# Reading a nanobody's interface with CspA, change by change

The target was cold shock protein CspA from Alphaproteobacteria.

Target sequence: MATGTVKWFNATKGYGFIQSDSGGKDVFLHISAVERAGLSTVNEGAKVSFDVMSNRGKESAENLKVL

Starting nanobody sequence: EVQLVESGGGLVQPGGSLRLSCAASGRTSNIITMAWYRQAPGKGRELVAGIYLDVLTRYADSVKGRFTISRDNAKNTLYLQMNSLRPEDTAVYYCVAIVQRRGSSSIYSSDLVEYWGQGTLVTVSS

Backbone model:
């Protein structure tokens, strides 16, 4: 489990990014993870917890929860 | 640095099918997302379908069950299979690619660039 802050999210485009509290690269956030959390979108600046999934060298957020 | 060329548009009767293709060229290894958008006359652009990170997909509710997005990475070509077409699907369809400008294994959201094709017209009319 990791934590961070939503850097931006665009529900129309279906993705955004999380700035991880541990620093380093931004974490890709797909709208499916937002929808599985019961939300239609997330706001810039929202504090979140998530798991990081790595697939083909690309990381994305899963198991998203707004804190 | 990425060029996108759409093809496959045309005139089709309601209930018919079309397959759109989008050939990508240039620095295609840096593409993280490809998508189809459409713009009907007098309306804004809307997302039709997207492939994100080569594994995640999203469809507009209006096309679910009728349209299928796919990508052939060996040919750097994005496809949209459109079945059971309706007059309201009439639009210019645009291929879009989101590219990580620096090509590193890390994704920094400030380094993303959008490339758009010129569009291909789909007309569904009896």
């Amino acid at each position: 489990m990791a934590t961070g802050t939503v850097k931006w999210f665009n529900a129309t485009k279906g993705y955004g990014f999380i700035q991880s509290d541990s620093g380093g690269k931004d974490v890709f956030l797909h709208i499916s993870a937002v929808e599985r959390a019961g939300l239609s979108t997330v706001n810039e600046g929202a504090k979140v917890s998530f798991d990081v999934m790595s697939n083909r060298g690309k990381e994305s957020a899963e198991n998203l929860k707004v804190l | 640095e990425v060029q996108l060329v759409e093809s496959g548009g045309g005139l089709v009767q309601p209930g018919g099918s079309l397959r759109l293709s989008c050939a990508a060229s240039g620095r295609t290894s840096n593409i993280i997302t490809m998508a189809w958008y459409r713009q009907a006359p007098g309306k804004g652009r809307e997302l039709v379908a997207g492939i994100y990170l080569d594994v995640l997909t999203r469809y507009a509710d209006s096309v679910k069950g009728r349209f299928t997005i796919s990508r052939d990475n060996a040919k750097n070509t994005l496809y949209l299979q459109m079945n059971s077409l309706r007059p309201e699907d009439t639009a210019v369809y645009y291929c879009v690619a989101i590219v990580q400008r620096r090509g590193s294994s890390s994704i920094y959201s400030s380094d993303l660039v959008e490339y758009w094709g010129q569009g291909t017209l789909v007309t569904v009319s009896s």

All structures and binding effects described here were predicted by computer, not measured in a laboratory.

## 1. p.Val55Ile and p.Tyr108Phe

In the starting binder, Val55 in CDR2 rested against the target's Asn55 and Arg56, and Tyr108 in CDR3 against its Lys25. The variant carrying p.Val55Ile and p.Tyr108Phe was predicted to bind far more weakly than the start, which remained the working design.

No reliable bound arrangement emerged. Isoleucine's extra carbon may have fitted poorly, or tyrosine's hydroxyl may have been missed, but the two effects could not be separated.

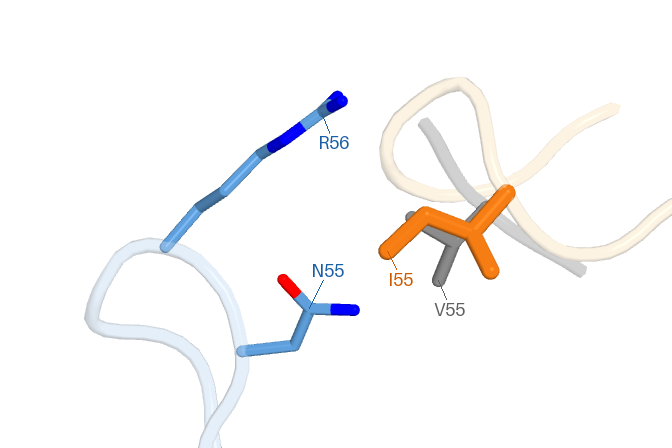
The p.Val55Ile change overlaid on the earlier design's pose, with the old side chain in gray, the new one in orange and target residues Asn55 and Arg56 in blue. In every panel, a dashed line is a polar contact in that particular model; the text goes by what most predictions agree on, which may be fewer bonds.

## 2. p.Asp54Tyr

The binder's Asp54, in CDR2, only grazed the target's Arg56. In the predictions, p.Asp54Tyr appeared to impair binding, and it was set aside.

The variant could not be placed on the target with confidence. A bulky ring may have been hard to accommodate where a small acid had sat.

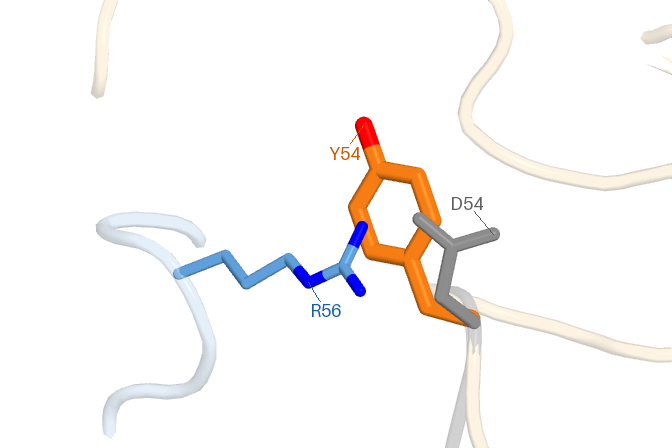
The p.Asp54Tyr change beside target Arg56.

## 3. p.Arg58Gln

The change p.Arg58Gln replaced a CDR2 arginine that lay against the target's Ile31 and formed a salt bridge with its Glu35. The computed outcome for binding was a decline, so Arg58 stayed.

Glutamine's contacts remained uncertain. Being shorter and neutral, it probably lacked the reach and charge that let arginine engage polar groups on the target.

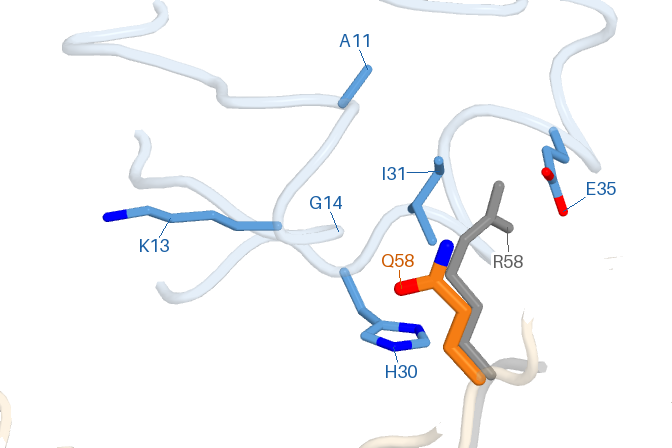
The p.Arg58Gln change among target residues including His30, Ile31 and Glu35.

## 4. p.Thr33Val

Thr33, in the binder's CDR1, made only glancing contact with the target's Phe28. In modelled binding, the p.Thr33Val variant far outperformed the working design and took its place.

Val33 settled against the target's Tyr15. Valine has nearly the shape of threonine, with a methyl in place of the hydroxyl, so the likely benefit was a nonpolar surface facing the aromatic rings on the target's strands, with little added bulk.

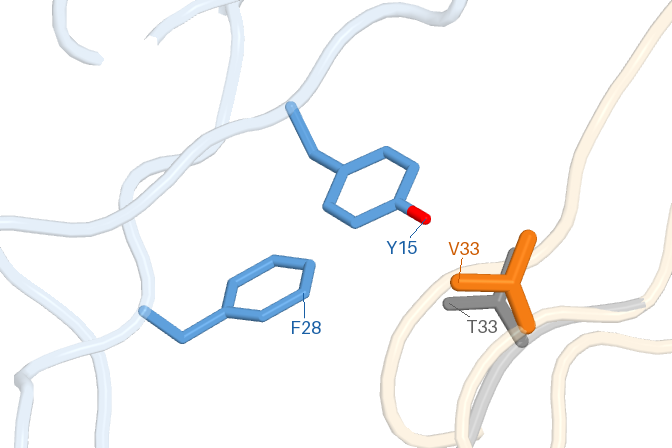
The p.Thr33Val change with target Tyr15 and Phe28.

## 5. p.Ser106Arg

Ser106, in the binder's CDR3, sat against the target's Lys25. The p.Ser106Arg change appeared to weaken predicted binding and was dropped.

Arg106 touched the same lysine and found no new partner. Bringing a positive side chain up to another positive one plausibly accounted for the cost.

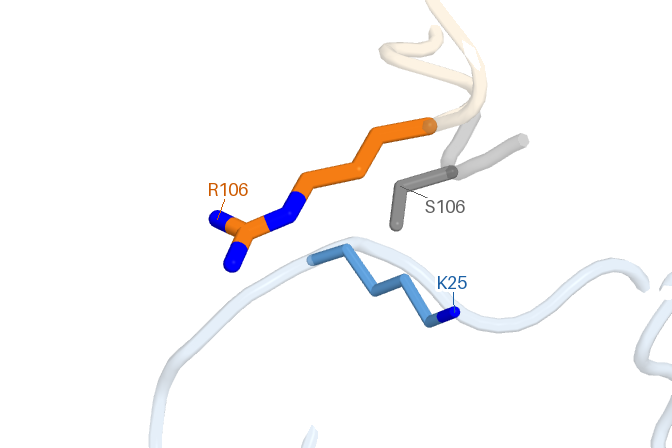
The p.Ser106Arg change next to target Lys25.

## 6. p.Leu56Gln

With p.Leu56Gln, a polar amide replaced a CDR2 leucine that leaned on the target's His30. The result was a fall in expected binding, and leucine was retained.

Gln56 kept that contact and added a hydrogen bond to the histidine. An amide must give up bonds to water as it enters an interface, and the new bond perhaps failed to repay both that cost and the loss of a hydrophobic side chain.

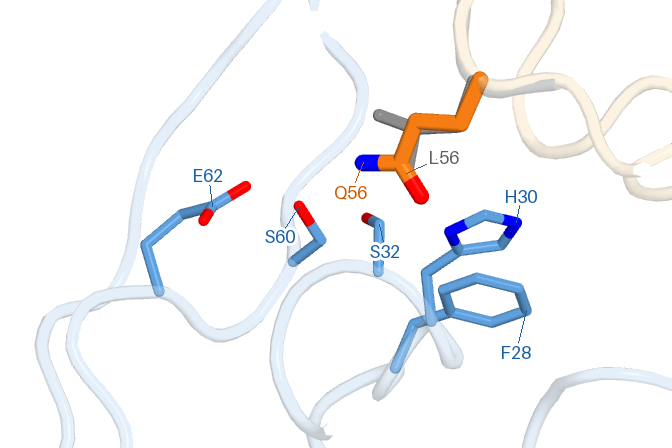
The p.Leu56Gln change near target Phe28, His30 and Ser32.

## 7. p.Ser105Gly and p.Ser109Pro

In the binder's CDR3, Ser105 had no lasting contact, while Ser109 hydrogen-bonded to the target's Lys7 and Asp26 and touched its Trp8 and Phe17. The variant with p.Ser105Gly and p.Ser109Pro outperformed the working design in predicted binding, and both changes were carried forward alongside Val33.

Gly105 made a backbone-to-backbone hydrogen bond with target Asp26. Pro109 lay against target Trp8, without serine's side-chain bonds. Elsewhere, binder Ser106 gained a hydrogen bond to target Lys7, and binder Arg58 traded its salt bridge for hydrogen bonds to the backbone of target Ala11 and Thr12. Glycine permits unusual backbone angles and proline restricts them, so together they may have favored a better-fitting loop. Neither could be credited alone.

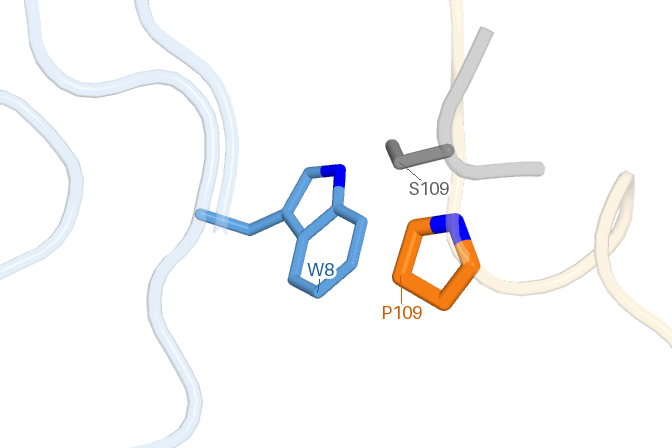
The p.Ser109Pro change beside target Trp8, with the old binder overlaid on the new pose.

## 8. p.Ile98Leu

The binder's Ile98, in CDR3, pressed against the target's Tyr15. In the model, p.Ile98Leu appeared to impair binding severely, so it was not kept.

Leu98 still reached that tyrosine, but binder Val33 lost its own contact with the ring. Leucine branches farther from the backbone than isoleucine, and its two terminal methyls may have disturbed the neighboring packing.

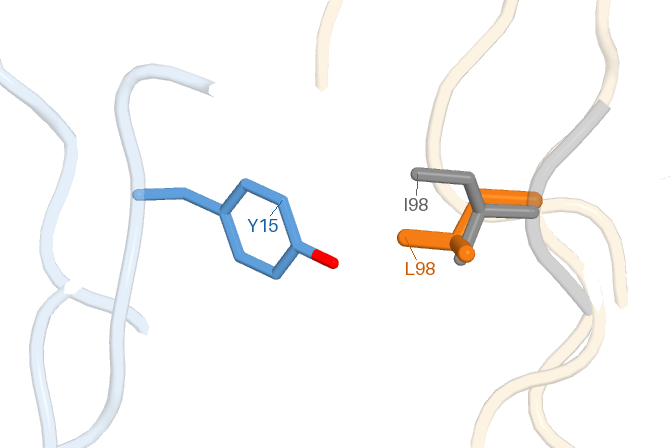
The p.Ile98Leu change with target Tyr15.

## 9. p.Ile32Val and p.Asp54Gly

Two changes were made together: p.Ile32Val in CDR1, where isoleucine brushed the target's Tyr15, and p.Asp54Gly in CDR2, where aspartate skimmed its Arg56 and Lys58. Computed binding declined, and neither was adopted.

Val32 met target Phe28, while Gly54 had no consistent partner. Binder Arg58 returned to its salt bridge with target Glu35 and lost its bonds to the target's Ala11 and Thr12. This suggested a shift in how the binder sat, though either change could have caused it.

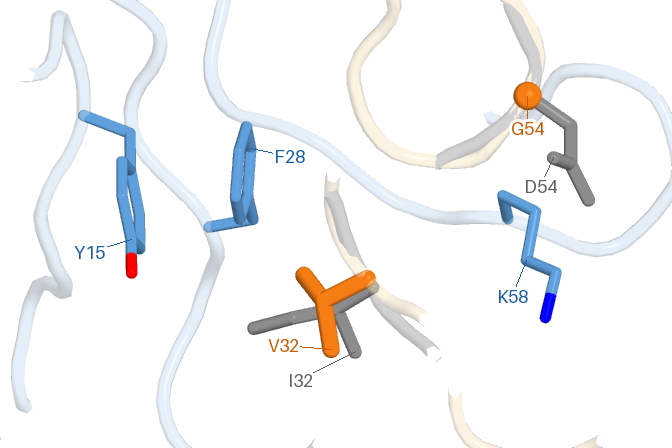
The p.Ile32Val and p.Asp54Gly changes with target Tyr15, Phe28 and Lys58.

## 10. p.Ile98Asp

The working design still had Ile98 against the target's Tyr15. The p.Ile98Asp variant surpassed it in predicted binding and became the new working design.

Asp98 formed a salt bridge with target Lys13 and a hydrogen bond with target Tyr15, and binder Val55 gained contact with target Lys58. Tyrosine offers a hydroxyl as well as a ring, and with a lysine nearby, this spot apparently suited a short acid better than either hydrophobic side chain.

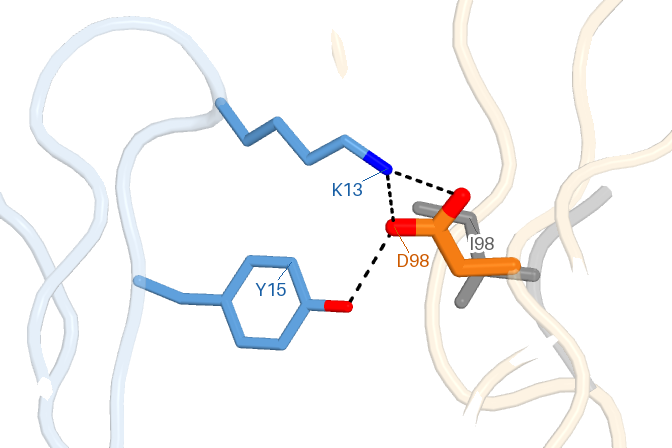
The p.Ile98Asp change with target Lys13 and Tyr15.

## 11. p.Ile107Val and p.Leu112Asp

In CDR3, Ile107 rested on the target's Phe17 and used its backbone to hydrogen-bond with target Trp8 and Asp26. Binder Leu112 lay against target Trp8 and Tyr15. Together, p.Ile107Val and p.Leu112Asp appeared to reduce modelled binding, and both were left behind.

Val107 still touched the phenylalanine but lacked the backbone bonds, and Asp112 merely brushed target Lys13. Losing leucine's cover over the aromatic rings was a plausible cause, but the valine could also have contributed.

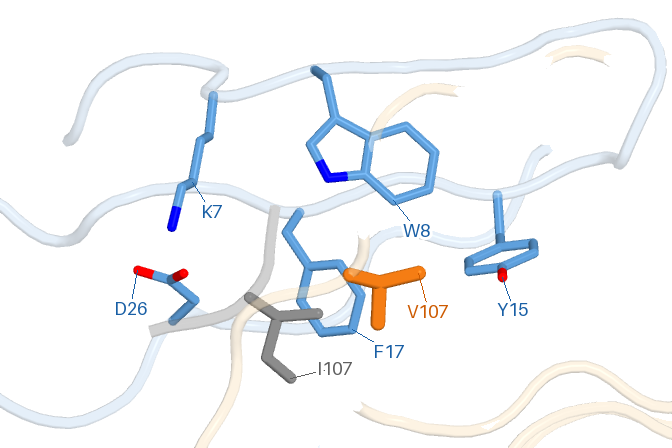
The p.Ile107Val change among target residues including Trp8, Phe17 and Asp26.

## 12. p.Leu53Phe

The p.Leu53Phe change enlarged a CDR2 residue that nestled against the target's Phe28 and Lys58. The predicted outcome was a steep decline in binding, so Leu53 remained.

Phe53 kept both partners, but binder Val55 lost contact with the target's Arg56 and Lys58. The larger, rigid ring probably propped that part of CDR2 away from the surface.

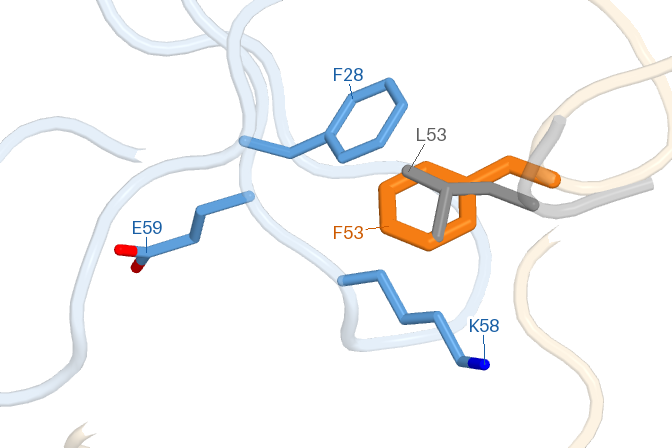
The p.Leu53Phe change with target Phe28, Lys58 and Glu59.

## 13. p.Ile32Leu

By now, the binder's Ile32 sat against the target's Tyr15. The p.Ile32Leu variant's computed binding roughly paralleled that of the working design, which stayed as it was.

Leu32 touched target Phe17 instead, while binder Asp98 gained packing against target Tyr15. One aromatic contact seemed to have been exchanged for others of similar worth.

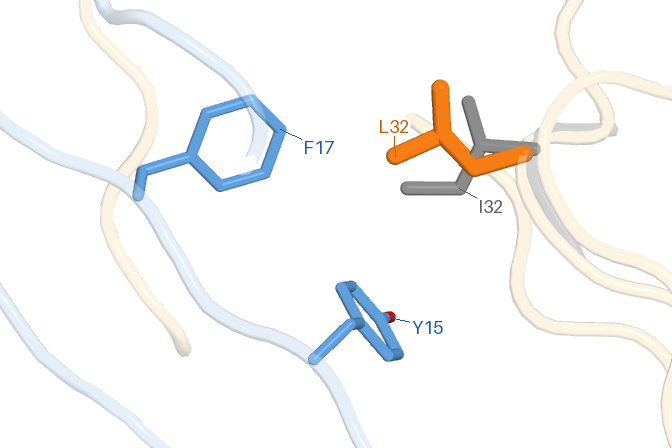
The p.Ile32Leu change with target Tyr15 and Phe17.

## 14. p.Ile32Phe and p.Pro109Asp

The binder's Ile32 and Pro109 contacted the target's Tyr15 and Trp8, respectively. Combining p.Ile32Phe with p.Pro109Asp appeared to impair predicted binding, and the pair was discarded.

Phe32 reached both target Tyr15 and Phe17, and Asp109 still met target Trp8, so the contacts alone did not explain the decline. Losing proline's rigidity, placing a charge against tryptophan and crowding CDR1 were all possible causes.

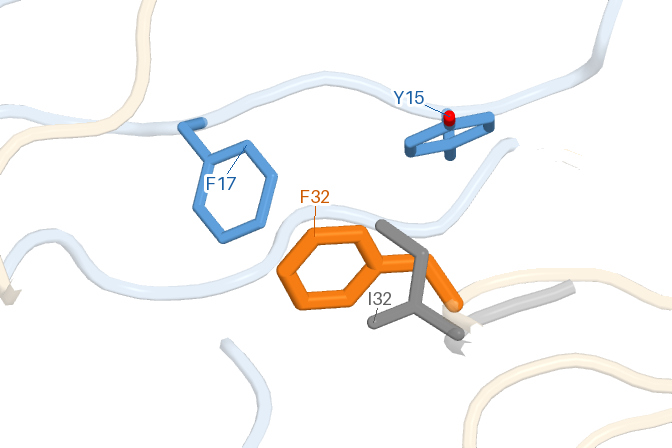
The p.Ile32Phe change with target Tyr15 and Phe17.

## 15. p.Val55Gly

The change p.Val55Gly removed a CDR2 side chain that touched the target's Asn55, Arg56 and Lys58. The outcome was a large drop in expected binding, and valine was kept.

Gly55 held no stable contact. Binder Tyr52 picked up target Gly14, and binder Asp54 picked up target Phe28 and Ser60, but these evidently did not compensate. Valine likely supplied useful packing against the hydrocarbon stems of the target's polar side chains, and glycine may also have loosened the loop.

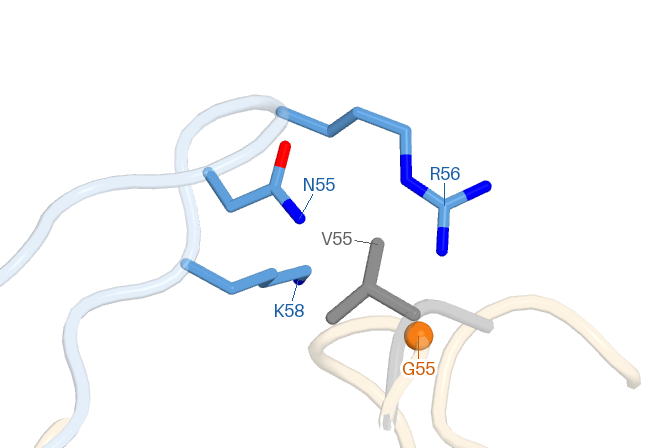
The p.Val55Gly change with target Asn55, Arg56 and Lys58.

## 16. p.Leu56Glu

The binder's Leu56 now lay against both Phe28 and His30 of the target. In predicted binding, the p.Leu56Glu variant fell far short of the working design and was not taken up.

Glu56 kept the histidine contact and hydrogen-bonded to target Ser32, but it lost the phenylalanine and came close to the target's negatively charged Glu62. Binder Val55 also lost target Lys58. As with glutamine, a polar group seemed a poor substitute for leucine, and charge repulsion probably added to the penalty.

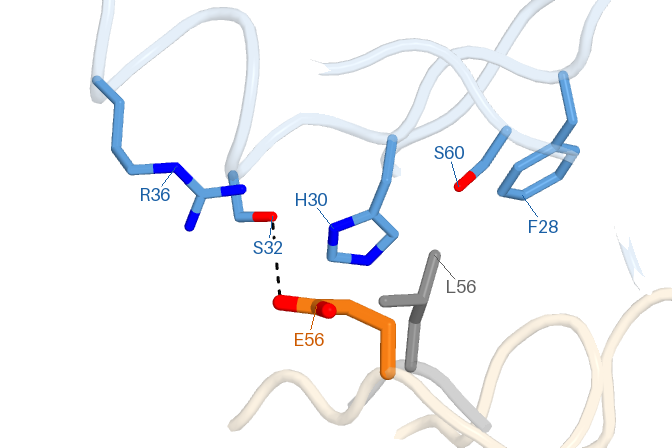
The p.Leu56Glu change near target Phe28, His30 and Ser32.

## What the predictions favored

The best design overall was design 10, carrying p.Thr33Val, p.Ile98Asp, p.Ser105Gly and p.Ser109Pro. It was predicted to bind far better than the start, and its interface was modelled with confidence.

Final nanobody sequence: EVQLVESGGGLVQPGGSLRLSCAASGRTSNIIVMAWYRQAPGKGRELVAGIYLDVLTRYADSVKGRFTISRDNAKNTLYLQMNSLRPEDTAVYYCVADVQRRGSGSIYPSDLVEYWGQGTLVTVSS

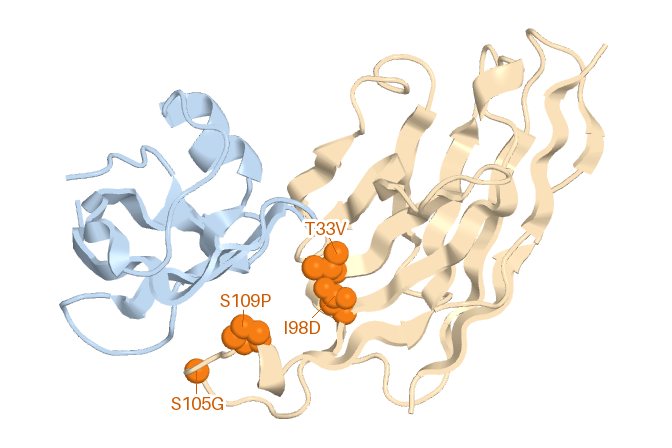
The whole final complex, with the target in pale blue, the binder in pale orange and the side chains that differ from the start as orange spheres.

The predictions favored covering the target's aromatic face, made of Trp8, Tyr15, Phe17, Phe28 and His30, with closely fitting, mostly nonpolar side chains. The binder supplied Ile32 and Val33 from CDR1, Tyr52, Leu53 and Leu56 from CDR2, and Ile107, Pro109 and Leu112 from CDR3, while its Val55 extended the packing to the target's Asn55, Arg56 and Lys58. Binder position 32 accepted leucine about as well as isoleucine.

Around that face, charged residues were favored where they had complementary partners. The binder's Asp98 and Glu114 paired with target Lys13, and its long Arg58 reached the backbone of target Ala11 and Thr12. In CDR3, Gly105 and Pro109 were favored as a pair, in a loop whose backbone bonded to target Asp26.

On the binder, the predictions argued against large rings at 53 and 54, glycine at 55, glutamine or glutamate at 56, glutamine at 58, leucine at 98 and arginine at 106. A new hydrogen bond did not by itself ensure better predicted binding, and a replacement that kept its own contacts could still fare badly when a neighbor lost its hold on the target.